Scientist: The target is Cytotoxin, from Chloroflexota: MKFRPIQTFWKAYADLPADIKEQARVAFRRFQDGVEHPPFHPLLRIRKMQGHSDIWEGHVNLQYVFTFHIEYDSETGEPTYIFRNIGTHDIYRRP

The starting nanobody, numbered sequentially like the target, is: QVQLVESGGGLVQPGRSLRLSCAASGYGGVINEMAWYRQAPGKQRELVASIDVDGSTYYADSVKGRFTISRDNGKNTVYLQMNSLKPEDTAVYYCNVEFTGYWGQGTQVTVSS

The predicted pose of the binder on its target:
């Protein structure tokens, strides 16, 4: 299982309040656990985004969300989870 | 493939210092946040210190004022200067790139009289 944040995610994460950064770390541990031992933790509320092919959302808390897409290895089928953006629901304009 | 290599652990007496290093290689993007975690026997792994690309730092209360995290962005290397070491600092120390699931093998720090 592989996880890879892109530059947009890192820039957005750097601007988060310190307590939200801590909550994001907790959300990532839940996410990783859900990948390794399905299903995803209910608090993540993982769902596919409307209007976007193959982009998903998850939740840090009620106000903060993150987006990702999944790339599959063409030979092994192994997924890589690409973290795209994080922030308030405003990130839906640039998921 | 991403590799994280920790070094600098050892056995020291209380009150002494150690400097840990972690070199990251094989990562294809900008590493924004690097961190040190530690795990003592029978305990959960805990965040000790972290540093982002612009140098902003975080420290657990138990290490504030004694430990200093720093980084060399040109080498994707993070350091942990550990001063005034106490027996309760005894643990395996792990380097981590946040949000990637990449961990080093760990380096043992033992503080014992």
């Amino acid at each position: 299982m592989k996880f890879r944040p892109i530059q947009t995610f890192w820039k957005a994460y750097a601007d988060l309040p310190a307590d939200i950064k801590e909550q994001a770390r907790v959300a990532f541990r839940r996410f990783q656990d859900g990948v390794e031992h399905p299903p995803f933790h209910p608090l993540l509320r993982i769902r596919k985004m409307q209007g976007h092919s193959d982009i998903w959302e998850g939740h840090v808390n009620l106000q903060y969300v993150f987006t990702f897409h999944i790339e599959y290895d063409s030979e092994t089928g192994e997924p890589t989870y690409i973290f795209r953006n994080i922030g308030t629901h405003d990130i839906y304009r640039r998921p | 493939q991403v590799q994280l290599v920790e070094s600098g652990g050892g056995l020291v007496q209380p009150g002494r210092s150690l400097r840990l290093s972690c070199a990251a290689s094989g990562y294809g993007g900008v590493i924004n946040e690097m961190a040190w975690y530690r795990q003592a026997p029978g305990k959960q792994r805990e965040l000790v210190a972290s540093i982002d690309v612009d140098g902003s730092t975080y420290y657990a209360d138990s290490v504030k004022g004694r430990f200093t995290i720093s980084r060399d962005n040109g080498k994707n290397t993070v350091y942990l200067q550990m001063n005034s070491l106490k027996p309760e600092d005894t643990a395996v120390y792990y380097c981590n790139v946040e949000f990637t699931g990449y961990w080093g093998q760990g380096t043992q720090v033992t503080v014992s009289s």

Colleague: Every structure and effect on binding here is a model's presumably reasonable guess, not a measurement.

Scientist: What does S50P+N96F do? Binder S50 grazes target R25, and N96 has no steady contact.

Colleague: It underperforms in silico, with no reliable pose. Proline may distort the CDR2 strand, or phenylalanine may crowd its neighbors.

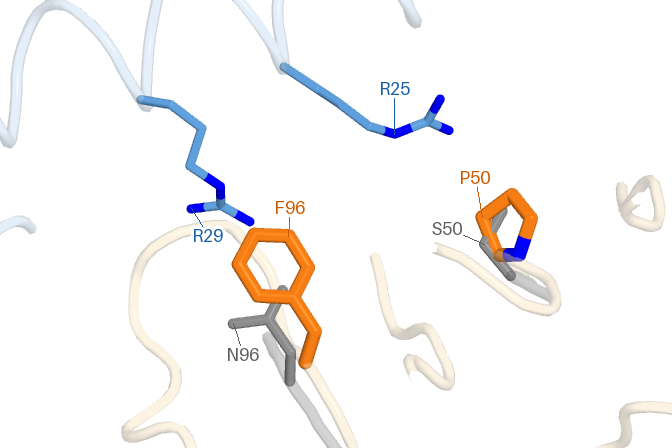
S50P+N96F overlaid on the earlier pose near R25 and R29, with old side chains gray, new ones orange and target residues blue. Here and below, any dashes link polar atoms that lie close in one sampled model; the text counts only contacts that most of the models share.

Scientist: And S50N+F99H? Besides S50, that replaces CDR3's F99, which packs against target F9, W10, Y13, A24, R25 and F28.

Colleague: Predicted binding is much weaker, and the pose is uncertain. Polar histidine probably suits that largely hydrophobic pocket poorly.

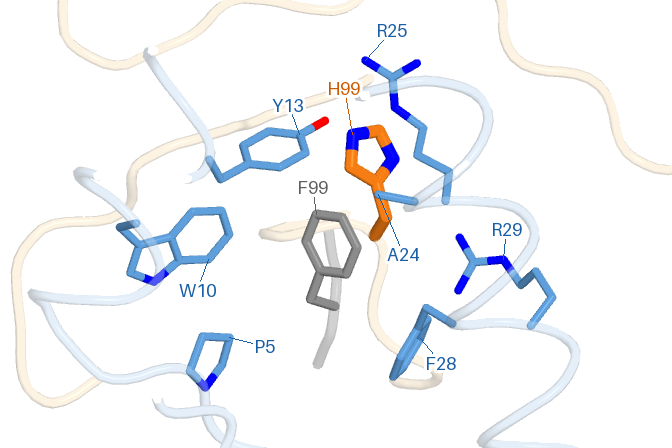
F99H overlaid on the earlier pose near target W10, Y13 and F28.

Scientist: Next is E33L+E98G+G101Q. Binder E33 hydrogen-bonds to target Y13 and salt-bridges R25, E98 salt-bridges R29, and G101 brushes F28 and Q32.

Colleague: That is expected to hurt. No clear pose emerges, perhaps because two acids facing target arginines disappear together.

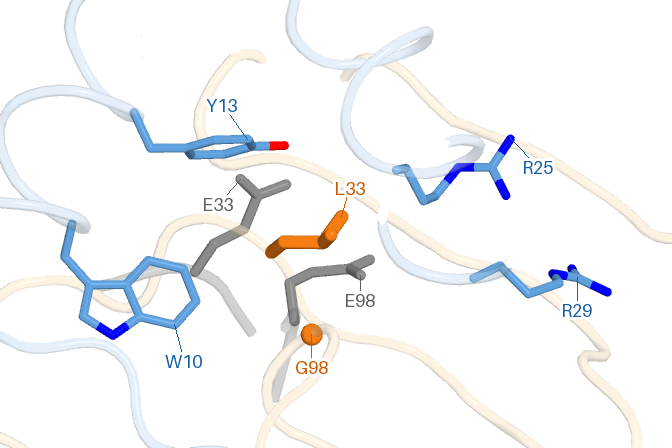
E33L and E98G near target Y13, R25 and R29.

Scientist: What about N96T+F99S, changing the contact-free N96 and the pocket's phenylalanine?

Colleague: It underperforms the incumbent in silico and has no dependable placement. Serine would leave the pocket mostly empty.

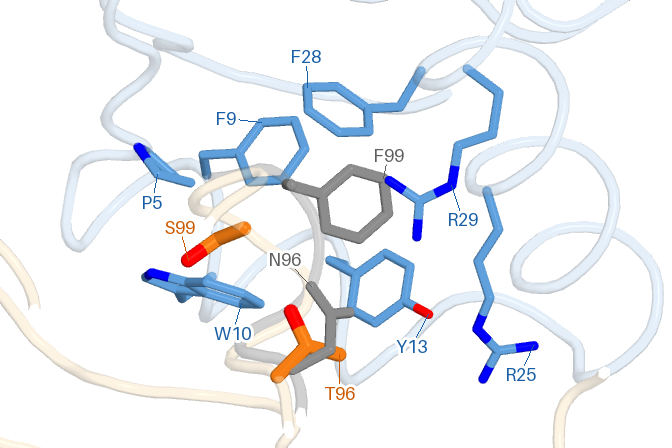
N96T+F99S overlaid on the earlier pose near target W10, Y13 and F28.

Scientist: N32D+E98D+F99I? Binder N32 rests on target W10, E98 pairs with R29, and F99 occupies the pocket.

Colleague: The model predicts far weaker binding and cannot settle on a pose. Isoleucine is hydrophobic, but may lack the flat shape those target aromatics favor.

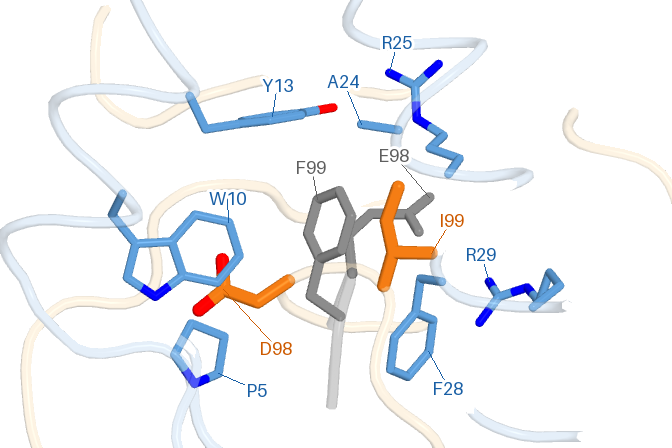
E98D and F99I overlaid on the earlier pose near target W10, F28 and R29.

Scientist: How does N32Y+E98N fare, changing the residues against target W10 and R29?

Colleague: It is expected to hurt, and its docking is unresolved. Tyrosine may be too bulky beside W10, though either substitution could be responsible.

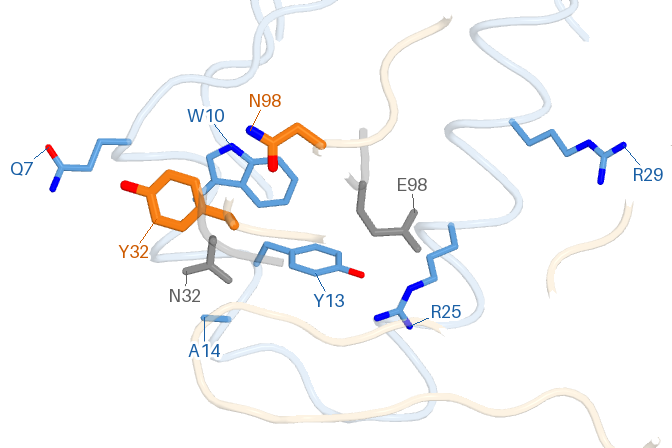
N32Y+E98N near target W10, R25 and R29.

Scientist: Then Y27F+N32Q+F99L. Binder Y27 skims target P5 and W10, N32 lies against W10, and F99 fills the pocket.

Colleague: It is predicted to bind more weakly, without a trustworthy pose. These substitutions look conservative, but leucine may not reproduce a ring's packing.

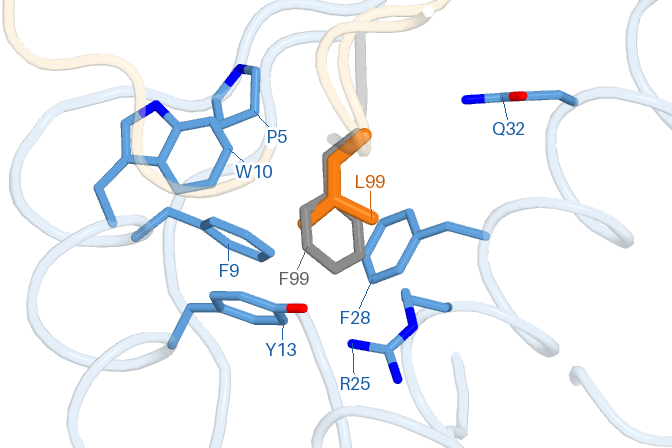
F99L near target F9, W10 and F28.

Scientist: S50E+V97R+E98D? Binder S50 just reaches target R25, V97 has no stable contact, and E98 pairs with R29.

Colleague: It underperforms badly in silico, with no convincing pose. An added arginine might disturb CDR3 or repel this positively charged helix.

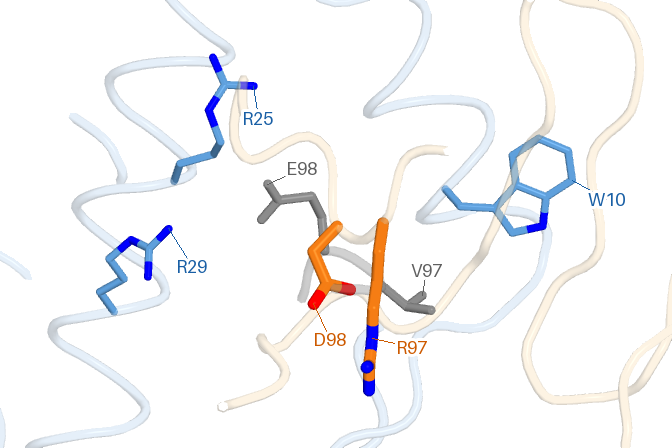
V97R and E98D near target W10, R25 and R29.

Scientist: What of Y27H+N32L+G101A? Binder N32 packs on target W10, while Y27 grazes P5 and W10, and G101 grazes F28 and Q32.

Colleague: Expect it to hurt considerably. The pose is uncertain; position 32 may prefer a small polar side chain, but nothing isolates that.

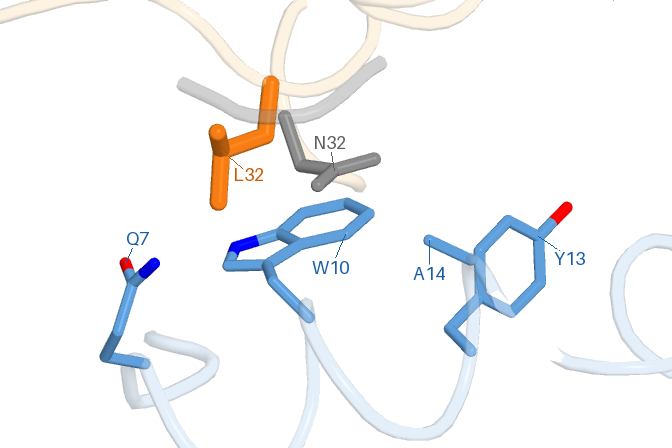
N32L near target W10 and Y13.

Scientist: Now G29D+Y58P, in CDR1 and CDR2. Neither old residue touches the target steadily.

Colleague: It is predicted to bind much more tightly and becomes the incumbent. D29 only brushes target Q7, and P58 makes no lasting contact. Elsewhere, binder V30 and V53 now pack on target W10 and I31's backbone hydrogen-bonds to Q7, while Y37 loses its bond to R29. The benefit may be indirect, through reshaped loops.

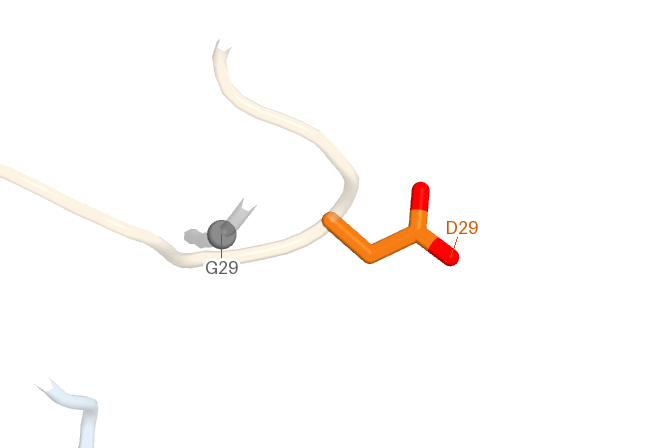
G29D with the old binder overlaid on the new pose, and no target residue close enough to draw.

Scientist: From there, P58H+G101Q? Binder P58 has no steady partner, and G101 lightly touches target F28 and Q32.

Colleague: In silico it underperforms by a wide margin. H58 hydrogen-bonds to target E22, and Q101 packs on K2 and F3, bonding to K2's backbone. But the pose shifts: binder Y37 gains bonds to target R25 and R29, while the E33 bond to Y13, the I31 bond to Q7 and V30's packing on W10 vanish. Those losses may outweigh the gains.

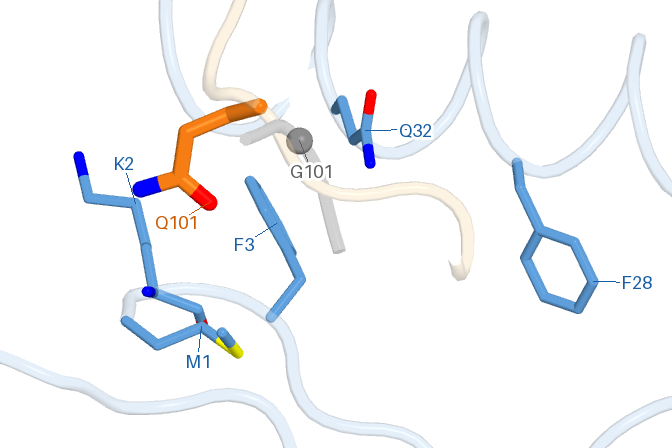
G101Q near target K2, F3 and Q32.

Scientist: And D52E+P58H+E98V? Binder D52 salt-bridges target K21, P58 is contact-free, and E98 now packs on and salt-bridges R25.

Colleague: This outperforms the incumbent in silico and replaces it. E52 keeps the K21 bridge, H58 packs on target E22 and R25, and V98 still packs on R25, so an acid at 98 is dispensable here. Binder N32 gains a hydrogen bond to target W10 and W103 packs on R29, while the V30, I31 and V53 contacts go. The longer E52 may give the binder room to settle, though credit cannot be divided.

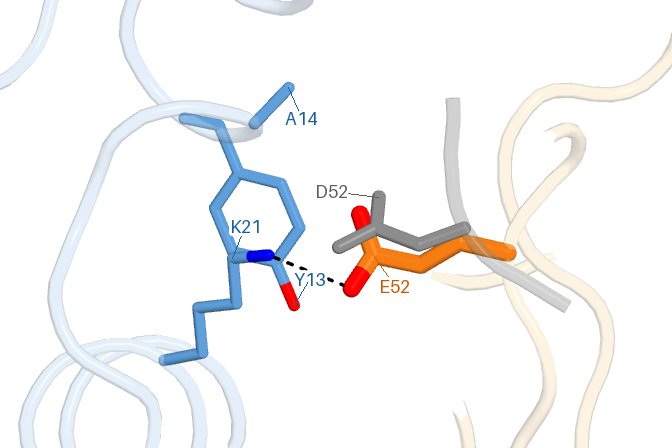
D52E near target K21 and Y13.

Scientist: E33G+F99S? Binder E33 packs on target W10, bonds to Y13 and bridges R25. F99's pocket now includes P5.

Colleague: Far weaker binding is predicted, with no reliable pose. Both apparent anchors, polar and hydrophobic, are stripped away.

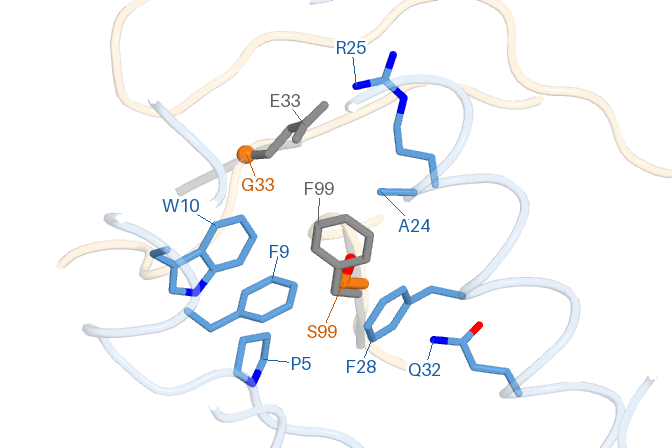
E33G+F99S overlaid on the earlier pose near target W10, R25 and F28.

Scientist: E33S+F99H+T100L changes those same two, plus T100, which skims target F3, P5 and Q32.

Colleague: That is expected to hurt greatly, and placement is uncertain. Serine is probably too short to reach target Y13 and R25, and histidine again makes the pocket's occupant polar.

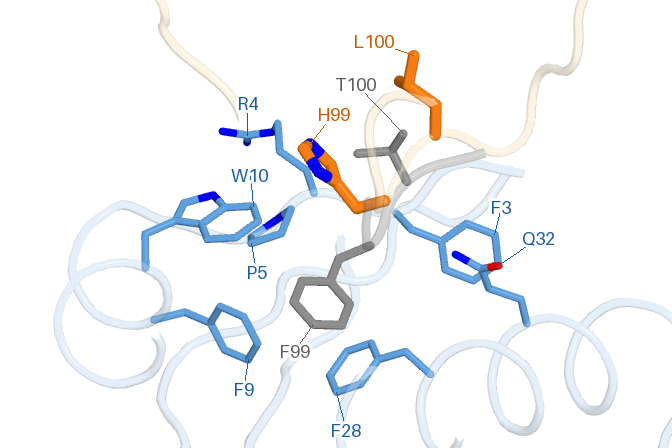
F99H and T100L overlaid on the earlier pose near target F3, P5 and W10.

Scientist: What about F99V+T100I+G101K? Binder F99 sits in the pocket, while T100 and G101 both graze target F3 and Q32.

Colleague: It heavily underperforms in silico and finds no clear pose. Valine likely underfills the pocket, and lysine brings positive charge toward a basic surface.

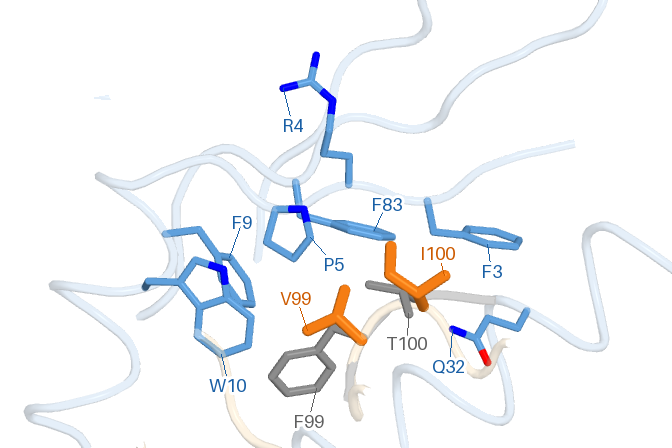
F99V and T100I overlaid on the earlier pose near target F3, P5 and F9.

Scientist: N32I+V98R+F99M? Binder N32 bonds to target W10, V98 rests on R25, and F99 is in its pocket.

Colleague: It is predicted to bind much more weakly, its pose unresolved. Isoleucine's side chain cannot hydrogen-bond, arginine may repel target R25, and flexible methionine may replace a ring poorly.

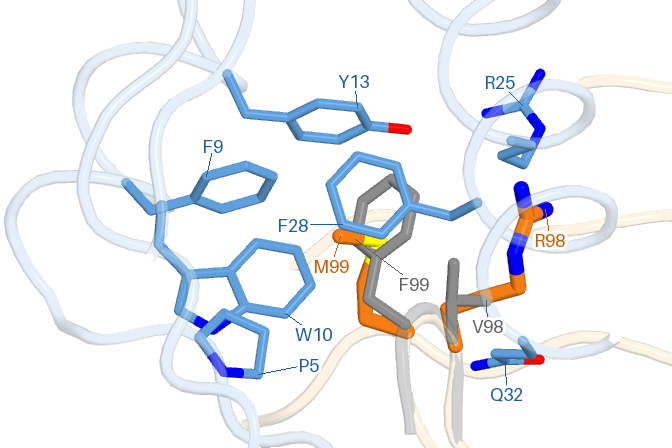
V98R and F99M overlaid on the earlier pose near target W10, R25 and F28.

Scientist: Next, V30T+D54G+G101Q. Binder V30 and D54 lack steady contacts, and G101 brushes target F3 and Q32.

Colleague: This is expected to help and gives a new incumbent. T30 and G54 still have no steady partners, but Q101 packs on target K2 and F3 and hydrogen-bonds to F3's backbone. Reaching that strand plausibly helps. Yet G101Q also appeared in two losing rounds, so its value probably depends on the surrounding design.

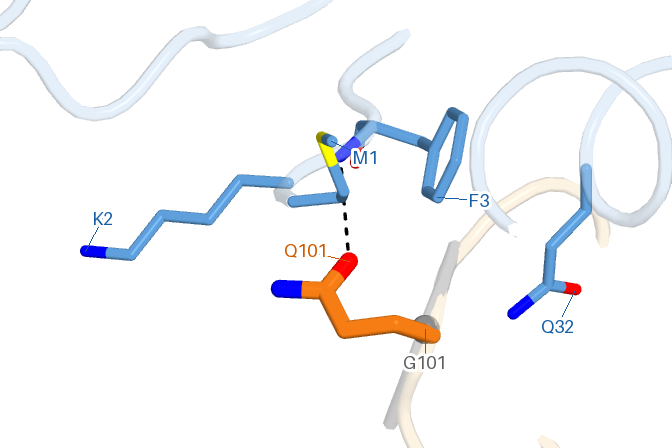
G101Q near target K2, F3 and Q32.

Scientist: E33Y+F99W+T100I? Binder E33 holds target Y13 and R25, F99 fills the pocket, and T100 now makes a backbone hydrogen bond with R29.

Colleague: It underperforms sharply in silico, with no credible pose. Tryptophan may overfill the pocket, and tyrosine forfeits the salt bridge.

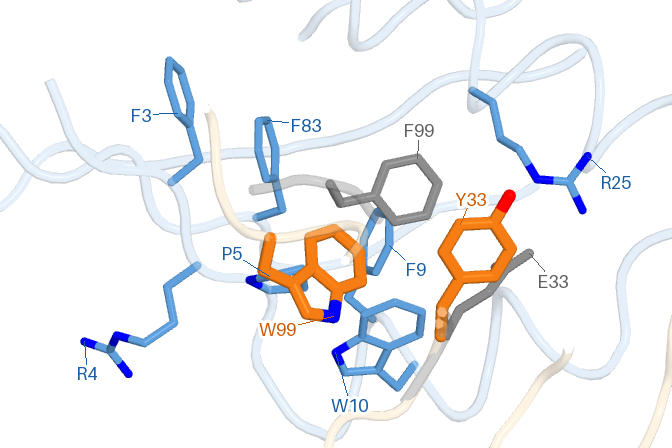
E33Y and F99W overlaid on the earlier pose near target F9, W10 and R25.

Scientist: And E33L+H58Y? Binder E33 has those same partners, and H58 packs on and hydrogen-bonds to target E22.

Colleague: Predicted binding is far weaker, and the docking is uncertain. Leucine can make neither of E33's polar bonds, though tyrosine at 58 may contribute too.

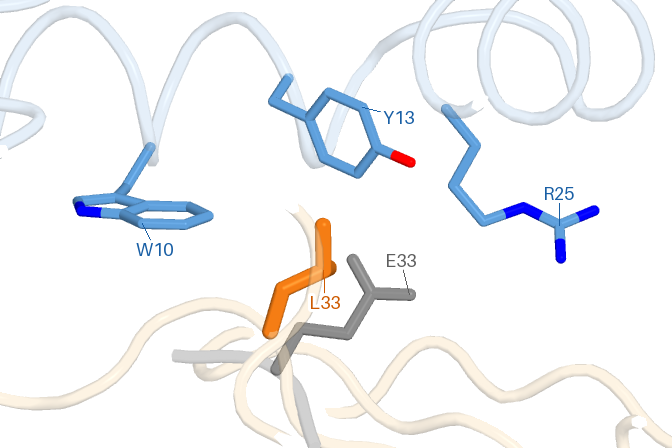
E33L near target W10, Y13 and R25.

Scientist: Which design is best overall?

Colleague: The one carrying G29D+V30T+D52E+D54G+P58H+E98V+G101Q, where P58H stands for the path from the original tyrosine through proline to histidine. It has a confidently modelled interface and is predicted to bind far more tightly than the start: QVQLVESGGGLVQPGRSLRLSCAASGYGDTINEMAWYRQAPGKQRELVASIEVGGSTHYADSVKGRFTISRDNGKNTVYLQMNSLKPEDTAVYYCNVVFTQYWGQGTQVTVSS

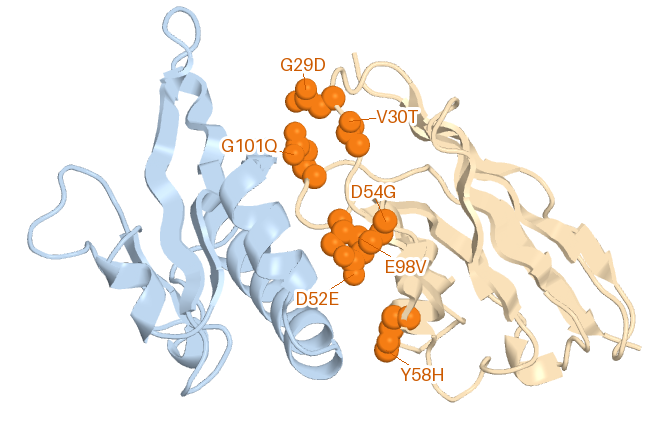
The final complex, with the target pale blue, the binder pale orange and side chains differing from the start as orange spheres.

Scientist: So what does this target want from a binder?

Colleague: The predictions favor phenylalanine at binder position 99, in the pocket of target P5, F9, W10, Y13, A24, R25 and F28. They also favor glutamate at 33 for target Y13 and R25, and asparagine at 32 for W10. Every round replacing any of these loses, though always with other substitutions alongside.

Around that core, they favor an acid at 52 for target K21, histidine at 58 for E22, and glutamine at 101 for K2 and F3, the last two depending on context. Binder V98 and framework L47 pack on target R25, and T100 makes a backbone bond with R29.

The predictions argue against shrinking, enlarging or polarizing F99, removing E33's charge, adding positive residues to CDR3, and gaining contacts at the edge at the core's expense.